Shaping a minibinder against a bacterial AtpZ/AtpI protein

The target is a small bacterial protein of the AtpZ/AtpI family. The site is a long, mostly helical surface, largely hydrophobic, with charged and polar residues toward its C-terminal end.

Target sequence: MVATHLVGGIIAGTLVGYLFDQLFKTQPWGLIGGFFLGVIAGFKNAYAEMKKALEKQDGDTNPRP

Starting binder, 93 residues: PPSPPEAMTIATLKIIAPLHRKLGYMQVAMVASFKTKLLEKRLRRAEAAGGAEVAEVEREMEEVEREVREGEAEVEAGVAIIESLVAELEAQQ

Folding the sequences together gives this model.
């Protein structure tokens, strides 16, 4: 489930861009733009996942011998 | 009339499919590697402190492995979608 948002951004952006091209006759500019936006969204999601993992680890630093 | 726009779309999708695969695996690997490094550090601390948390850390490592398998399946599903679209567009040409 979490992985769907991690990788799905690229494919979702690509498909939206494709549809944008078909609708507005901007081939292939929408496709290219959608792909890049999807890549950005995917890496943003990867960053969010890594940050969530880091915050979980911070929660067990209190017990110090 | 100008060249068919579908030829440009097909060419672009053929470039995007391998990039999608590469970038998808990279994203999965980055997150998994980061989480594994955090969990390995926590495992070493758990072992040094008497081992009480070792089982919990091992369960979380198994969850990361599951995330990798799911992410890789999503990458291949996305590539398959792109390749199917290319095949459909080529059949319409």
């Amino acid at each position: 489930m979490v992985a769907t948002h991690l990788v799905g951004g690229i494919i979702a952006g690509t498909l939206v861009g494709y549809l944008f091209d078909q609708l507005f006759k901007t081939q292939p500019w929408g496709l290219i733009g959608g792909f890049f936006l999807g890549v950005i969204a995917g890496f943003k999601n990867a960053y969010a996942e890594m940050k969530k993992a880091l915050e979980k680890q911070d929660g067990d630093t209190n017990p110090r011998p | 009339p100008p060249s068919p726009p579908e030829a440009m779309t097909i060419a672009t999708l053929k470039i995007i499919a391998p990039l999608h695969r590469k970038l998808g695996y990279m994203q999965v690997a980055m997150v998994a590697s980061f989480k594994t490094k955090l969990l390995e550090k926590r495992l070493r601390r758990a072992e040094a402190a008497g081992g009480a948390e070792v089982a919990e850390v091992e369960r979380e490592m198994e969850e990361v492995e599951r995330e990798v398998r799911e992410g890789e399946a999503e990458v291949e599903a996305g590539v398959a979608i792109i390749e199917s679209l290319v095949a459909e567009l080529e059949a319409q040409q």

The binder's first helix runs along the target from Pro28 to Gln57, while its second covers the stretch from Thr4 to Tyr18. All structures and binding effects here are model predictions, and experiments might disagree. Each design makes its substitutions in the binder, starting from the running best.

1. Lys35→Leu with Leu85→Asn: keep or toss? Toss; predicted binding is far worse. In the starting binder, Lys35 forms a salt bridge with target Glu49, and Leu85 rests against target Tyr18. Leucine cannot pair with a charge, and asparagine is a poor partner for an aromatic face. Either could be responsible, and the new complex is too uncertain to read.

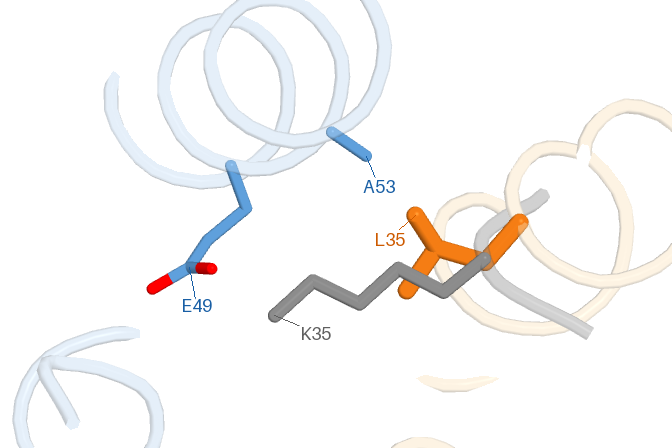
Lys35→Leu near target Glu49 and Ala53, with the old side chain gray, the new one orange and target residues blue. Only one of the repeated predictions is pictured each time, with dashes for its possible hydrogen bonds; the text follows the consensus of the predictions, so the two can differ.

2. Do Gln27→Phe and Leu38→Met strengthen the binder's hold? No, predicted binding gets weaker. Phe27 retains glutamine's contacts with target Leu6, Gly42 and Phe43 and adds Ile10. Met38, however, gives up leucine's contact with target Ala53 and its backbone hydrogen bond to Gln57, and binder Lys35 also leaves Ala53. Those losses may outweigh the added hydrophobic contact.

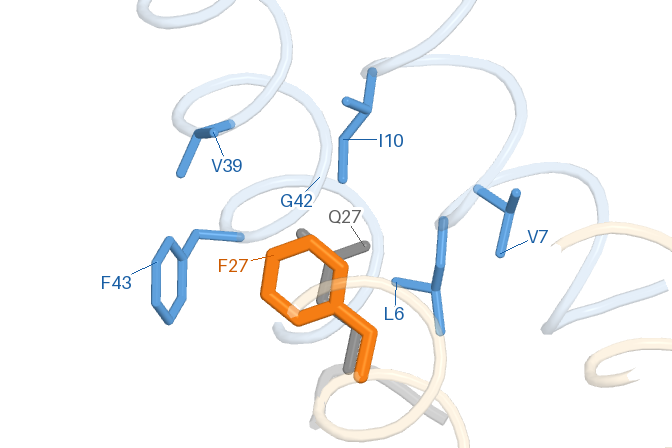
Gln27→Phe among target Leu6, Ile10, Gly42 and Phe43.

3. What's the verdict on Met8→Leu with Val28→Ile? Neutral, with predicted binding essentially unchanged. Leu8 sits on target Pro28 as methionine does, and Ile28 firms up valine's glancing contact with target Val7. Elsewhere, a little added packing comes with the loss of a hydrogen bond from binder Glu74 to target Thr4. The starting binder stays.

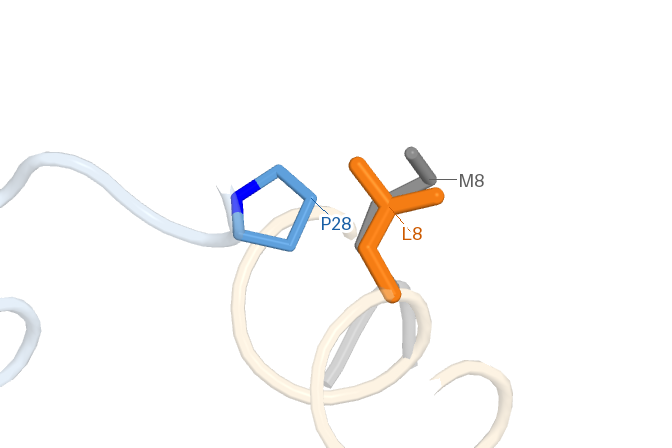
Met8→Leu beside target Pro28.

4. Imagine a version with Glu67→Lys and Leu85→Asp. How does its affinity compare? It is predicted to be lower. Glu67 only grazes target Ala3, whereas Leu85 lies against target Tyr18. The variant has no reliable modelled arrangement, but both designs with a polar residue at 85 have fared badly. That suggests a hydrophobic preference, though neither tests it alone.

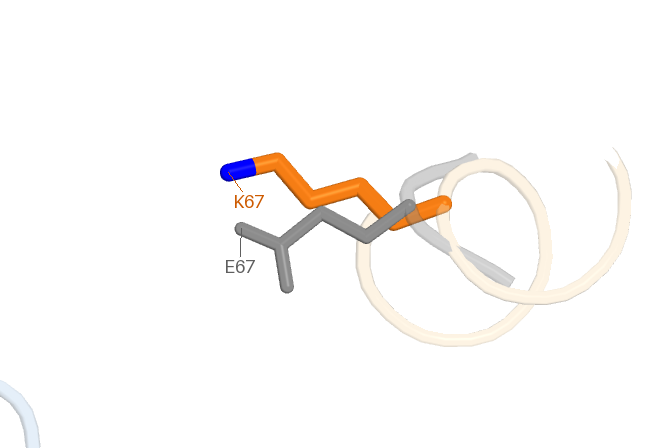
Glu67→Lys, with no target residue close enough to be drawn.

5. Is Gly78→Asp enhancing, neutral or detrimental? Enhancing, by prediction. Glycine in the second helix scarcely reaches target Ile11, while aspartate packs against it. A side chain may fill spare room here, and glycine generally makes helices less stable. The contacts offer no particular reason for a negative charge. Asp78 joins the running best.

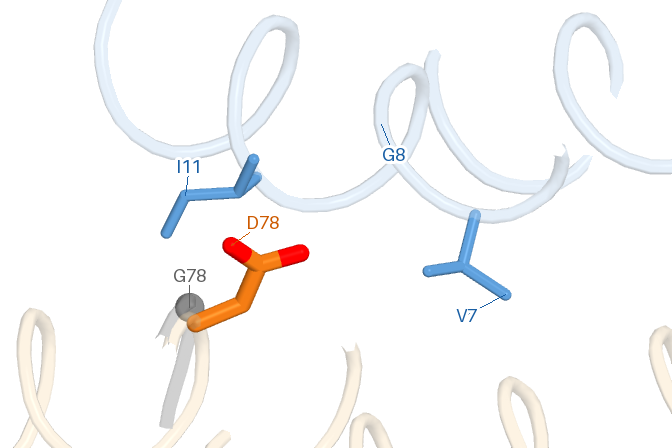
Gly78→Asp near target Val7, Gly8 and Ile11.

6. For binding, is Ile81→Lys an upgrade or a downgrade? Neither; the prediction is a sideways move. Isoleucine touches target Ile11, and lysine makes no lasting contact. Binder Asp78 and Ile82 also cover Ile11, which may make this contact dispensable. The running best keeps Ile81.

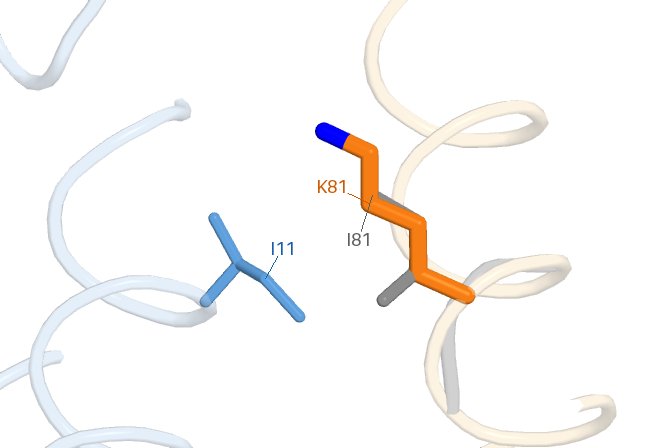
Ile81→Lys beside target Ile11.

7. Keep or toss Asp78→Gly with Ile82→Thr? Either, as predicted binding hardly moves. Both positions go from packing against target Ile11 to merely brushing it. The contacts don't explain why this costs so little, and it cautions against treating Asp78 as essential. Asp78 and Ile82 stay.

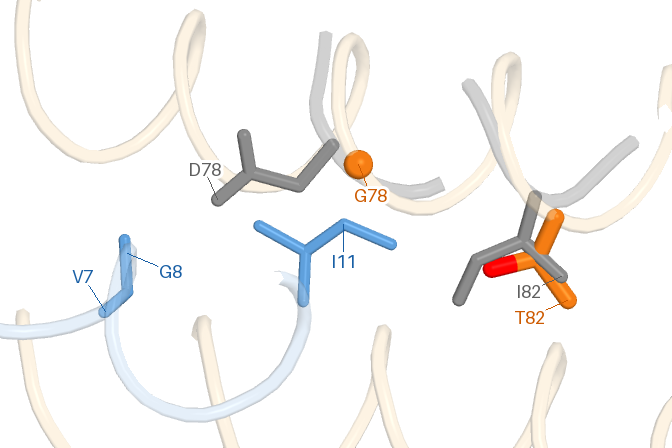
Asp78→Gly and Ile82→Thr near target Val7, Gly8 and Ile11.

8. Does the binder hold on more tightly with Arg42→Gln and Arg45→Ile? No, computed binding stays roughly where it is. Gln42 lies against target Gln57 just as arginine does, and position 45 has no consistent target contact with either residue. These positive charges seem to contribute little here, and the running best is unchanged.

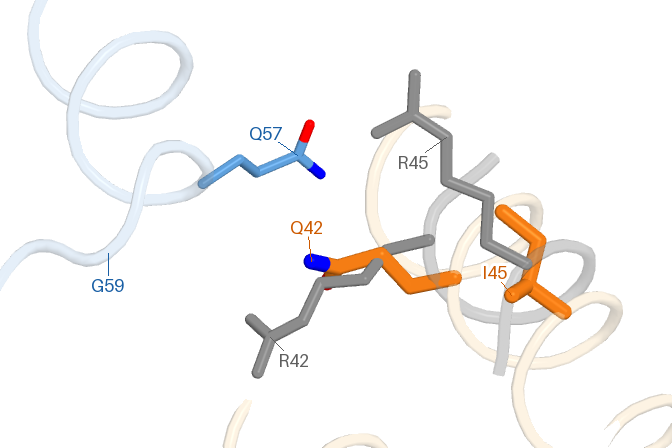
Arg42→Gln and Arg45→Ile, with target Gln57 and Gly59.

9. What's the verdict on Val28→Tyr? Favorable: predicted binding improves. Valine only skims target Leu6 and Val7. Tyrosine packs against both and hydrogen-bonds to the target backbone at Thr4 and Leu6, while binder Glu74 gains a hydrogen bond to target His5. A long ring tipped with a hydroxyl seems to suit a segment offering both hydrophobic side chains and accessible backbone. Tyr28 is carried forward.

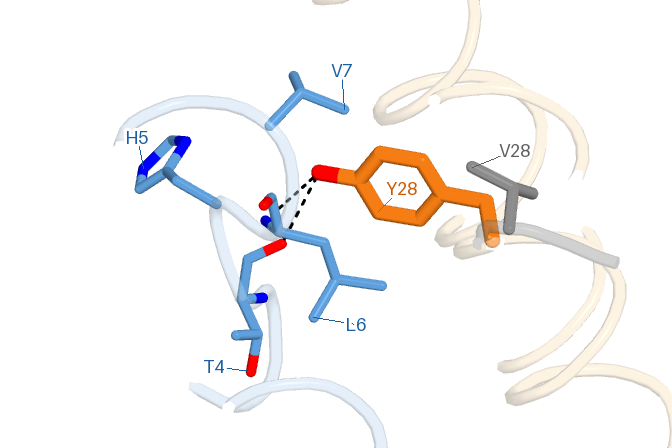
Val28→Tyr beside target Thr4, His5, Leu6 and Val7.

10. Suppose the running best takes Leu23→Ile and Glu67→Trp. How does affinity compare? It is predicted to be higher. Ile23 keeps leucine's contacts with target Val39 and Phe43. Trp67 removes a negative charge near target Glu49, packs against target Leu6 and hydrogen-bonds to the Thr4 backbone, a bond binder Tyr28 gives up. Binder Gln27 also gains a hydrogen bond to the backbone of target Val39. Tryptophan changes more contacts, but the credit cannot be split. Both are adopted.

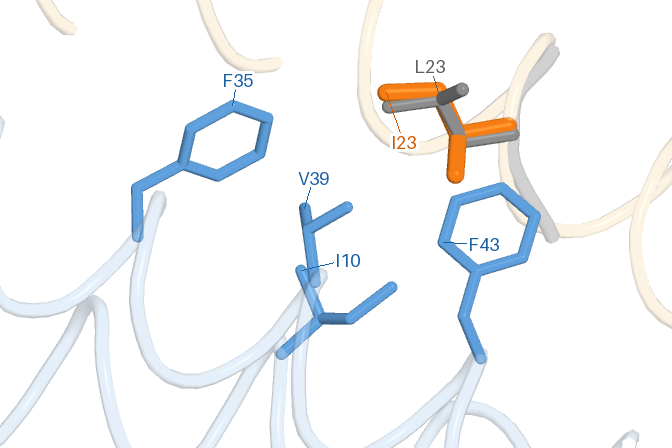
Leu23→Ile among target Ile10, Phe35, Val39 and Phe43.

11. How should Glu60→Asp be classed: enhancing, neutral or detrimental? Neutral in the model. The binder's glutamate lies near the like-charged target Asp60, and the shorter aspartate falls out of regular contact. Easing that possible repulsion brings no clear benefit, so Glu60 remains.

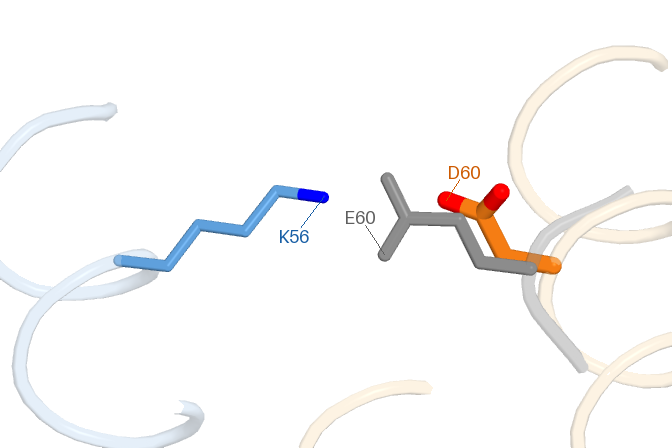
Glu60→Asp near target Lys56.

12. Is Glu6→Leu with Val75→Ile an upgrade or a downgrade? A predicted upgrade. Binder position 6 has no persistent target contact before or after. Ile75 meets target Val7 as valine does, but with an extra carbon, and binder His20 shifts from target Ile11 to Val7. A snugger fit around Val7 is plausible, although an indirect effect of the new leucine is possible too. Both enter the running best.

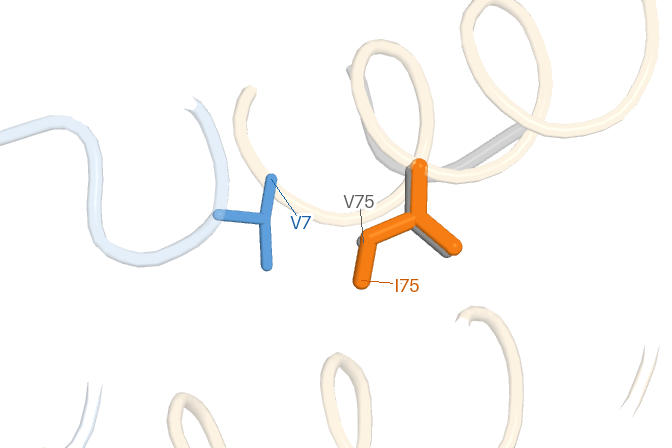
Val75→Ile beside target Val7.

13. Tyr28→Ile with Trp67→Glu: keep or toss? Toss; modelled binding worsens. Ile28 still reaches target Val7, but both positions lose their packing on target Leu6 and their hydrogen bonds to the target backbone. Glu67 also puts a negative charge back near target Glu49. The aromatic pair appears to secure the target's N-terminal segment, and it stays.

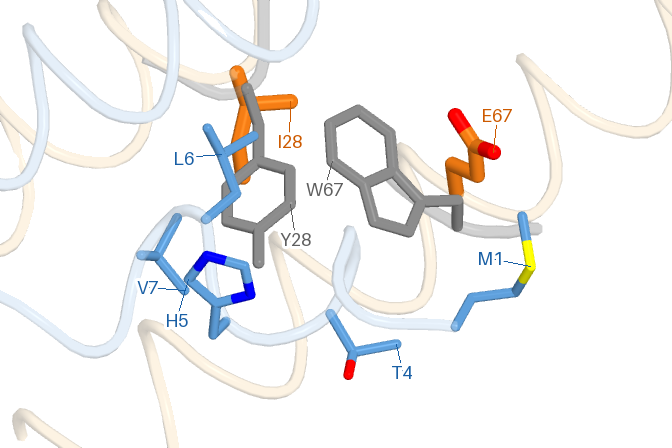
Tyr28→Ile and Trp67→Glu near target Met1, Thr4, His5, Leu6 and Val7.

14. Does Lys35→Gly strengthen the binder's grip? No, binding is predicted to weaken. Glycine loses both the salt bridge to target Glu49 and the packing on Ala53, and it may loosen the first helix. Leucine here was also part of an unfavorable design, so the charge pair probably matters. Lys35 is retained.

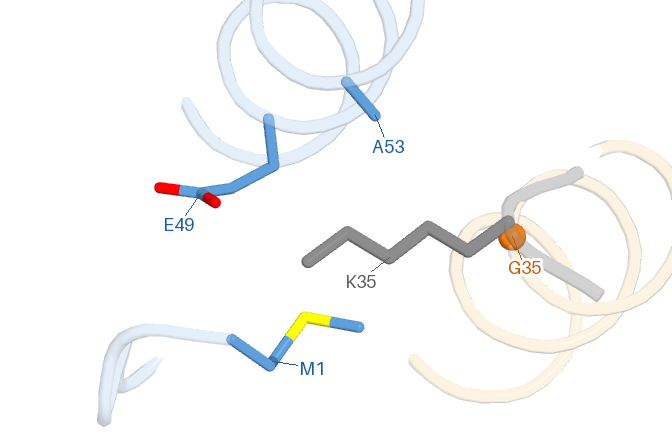
Lys35→Gly with target Met1, Glu49 and Ala53.

15. What's the verdict on Ile82→Tyr? Neutral; predicted binding is about the same. Tyrosine keeps the contact with target Ile11 and adds packing and a hydrogen bond at Thr14. Meanwhile, binder His20 moves from target Val7 back to Ile11, and binder Gln27 loses its hydrogen bond to target Val39. The gains and losses may cancel, and Ile82 stays.

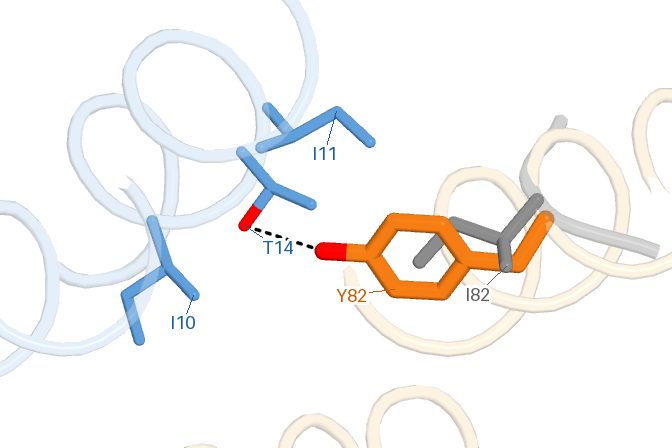
Ile82→Tyr near target Ile10, Ile11 and Thr14.

16. Picture the running best with Ala55→Glu and Leu85→Ile. Where does its affinity land? At a comparable level, the model predicts. Position 55 stays clear of the target. Ile85 only grazes target Leu15 and Tyr18, where leucine rests firmly on Tyr18. Taken with the earlier polar variants, this hints that hydrophobic character matters more than exact shape. Neither substitution is kept.

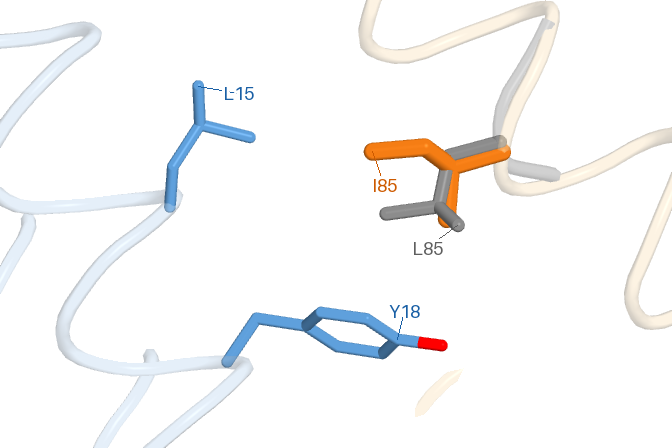
Leu85→Ile near target Leu15 and Tyr18.

17. Would you class Tyr28→His as enhancing, neutral or detrimental? Detrimental to predicted binding. Histidine still packs against target Leu6 and Val7 but lacks tyrosine's hydrogen bond to the Leu6 backbone. Binder Trp67 and Glu74 also lose their hydrogen bonds to target Thr4 and His5. A ring alone seems insufficient: tyrosine's reach and hydroxyl probably support the surrounding network, so Tyr28 remains.

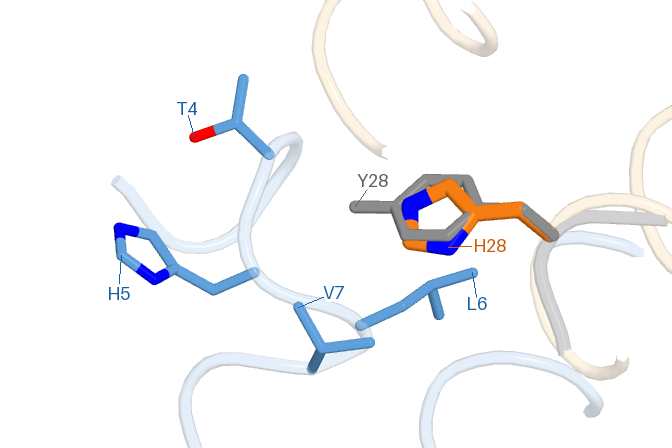
Tyr28→His beside target Thr4, His5, Leu6 and Val7.

18. Is Phe34→Met an upgrade or a downgrade? Neither, with expected binding about level. Phenylalanine rests on target Met50, and the flexible methionine reaches both Met50 and Leu54. This hydrophobic patch apparently accepts either side chain, and the running best keeps Phe34.

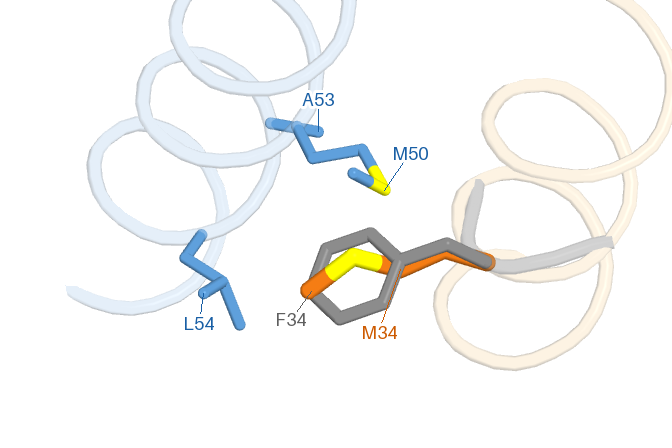
Phe34→Met near target Met50, Ala53 and Leu54.

The overall best is design 12, which carries Glu6→Leu, Leu23→Ile, Val28→Tyr, Glu67→Trp, Val75→Ile and Gly78→Asp. It is predicted to bind far better than the starting binder, and its interface is modelled with confidence.

Final binder: PPSPPLAMTIATLKIIAPLHRKIGYMQYAMVASFKTKLLEKRLRRAEAAGGAEVAEVEREMEEVERWVREGEAEIEADVAIIESLVAELEAQQ

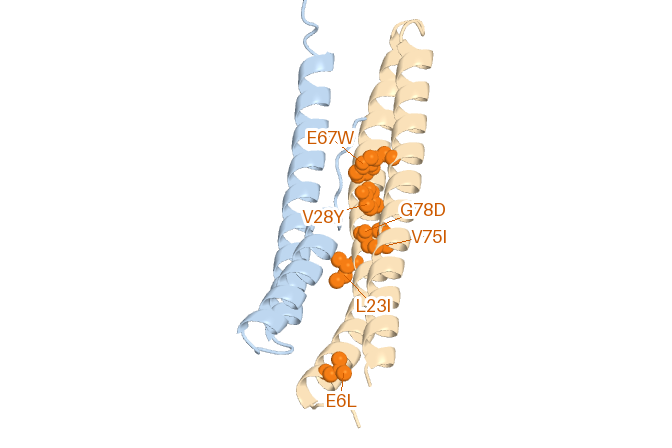
The final complex, with the target pale blue, the binder pale orange and side chains that differ from the start as orange spheres.

So what does this target want? The predictions favor a long hydrophobic face supported by well-placed polar contacts. On the binder's first helix, Thr12, Leu13, Ile16, Leu19 and Ile23 cover target Leu31, Phe35, Val39 and Phe43, though most of these go untested. Further along, the favored arrangement has phenylalanine or methionine at 34 against target Met50, lysine at 35 to pair with target Glu49, and leucine at 38 against target Ala53, Leu54 and Gln57.

At the target's N-terminal segment, the predictions favor large side chains that both pack and hydrogen-bond to backbone. Tyrosine at binder position 28 has the clearest support. Trp67, and Ile75 against target Val7, also belong to improved designs, though each arrives with a second substitution. Around target Ile11 the binder has more freedom: Asp78 gives a modelled gain, but positions 81 and 82 tolerate quite different residues.

The predictions argue against shortening Tyr28 or removing Lys35 and, less firmly, against a polar residue at 85, an acidic one at 67, or Phe27 combined with Met38. Extra contacts alone do not reliably improve predicted binding, especially when neighboring hydrogen bonds are lost.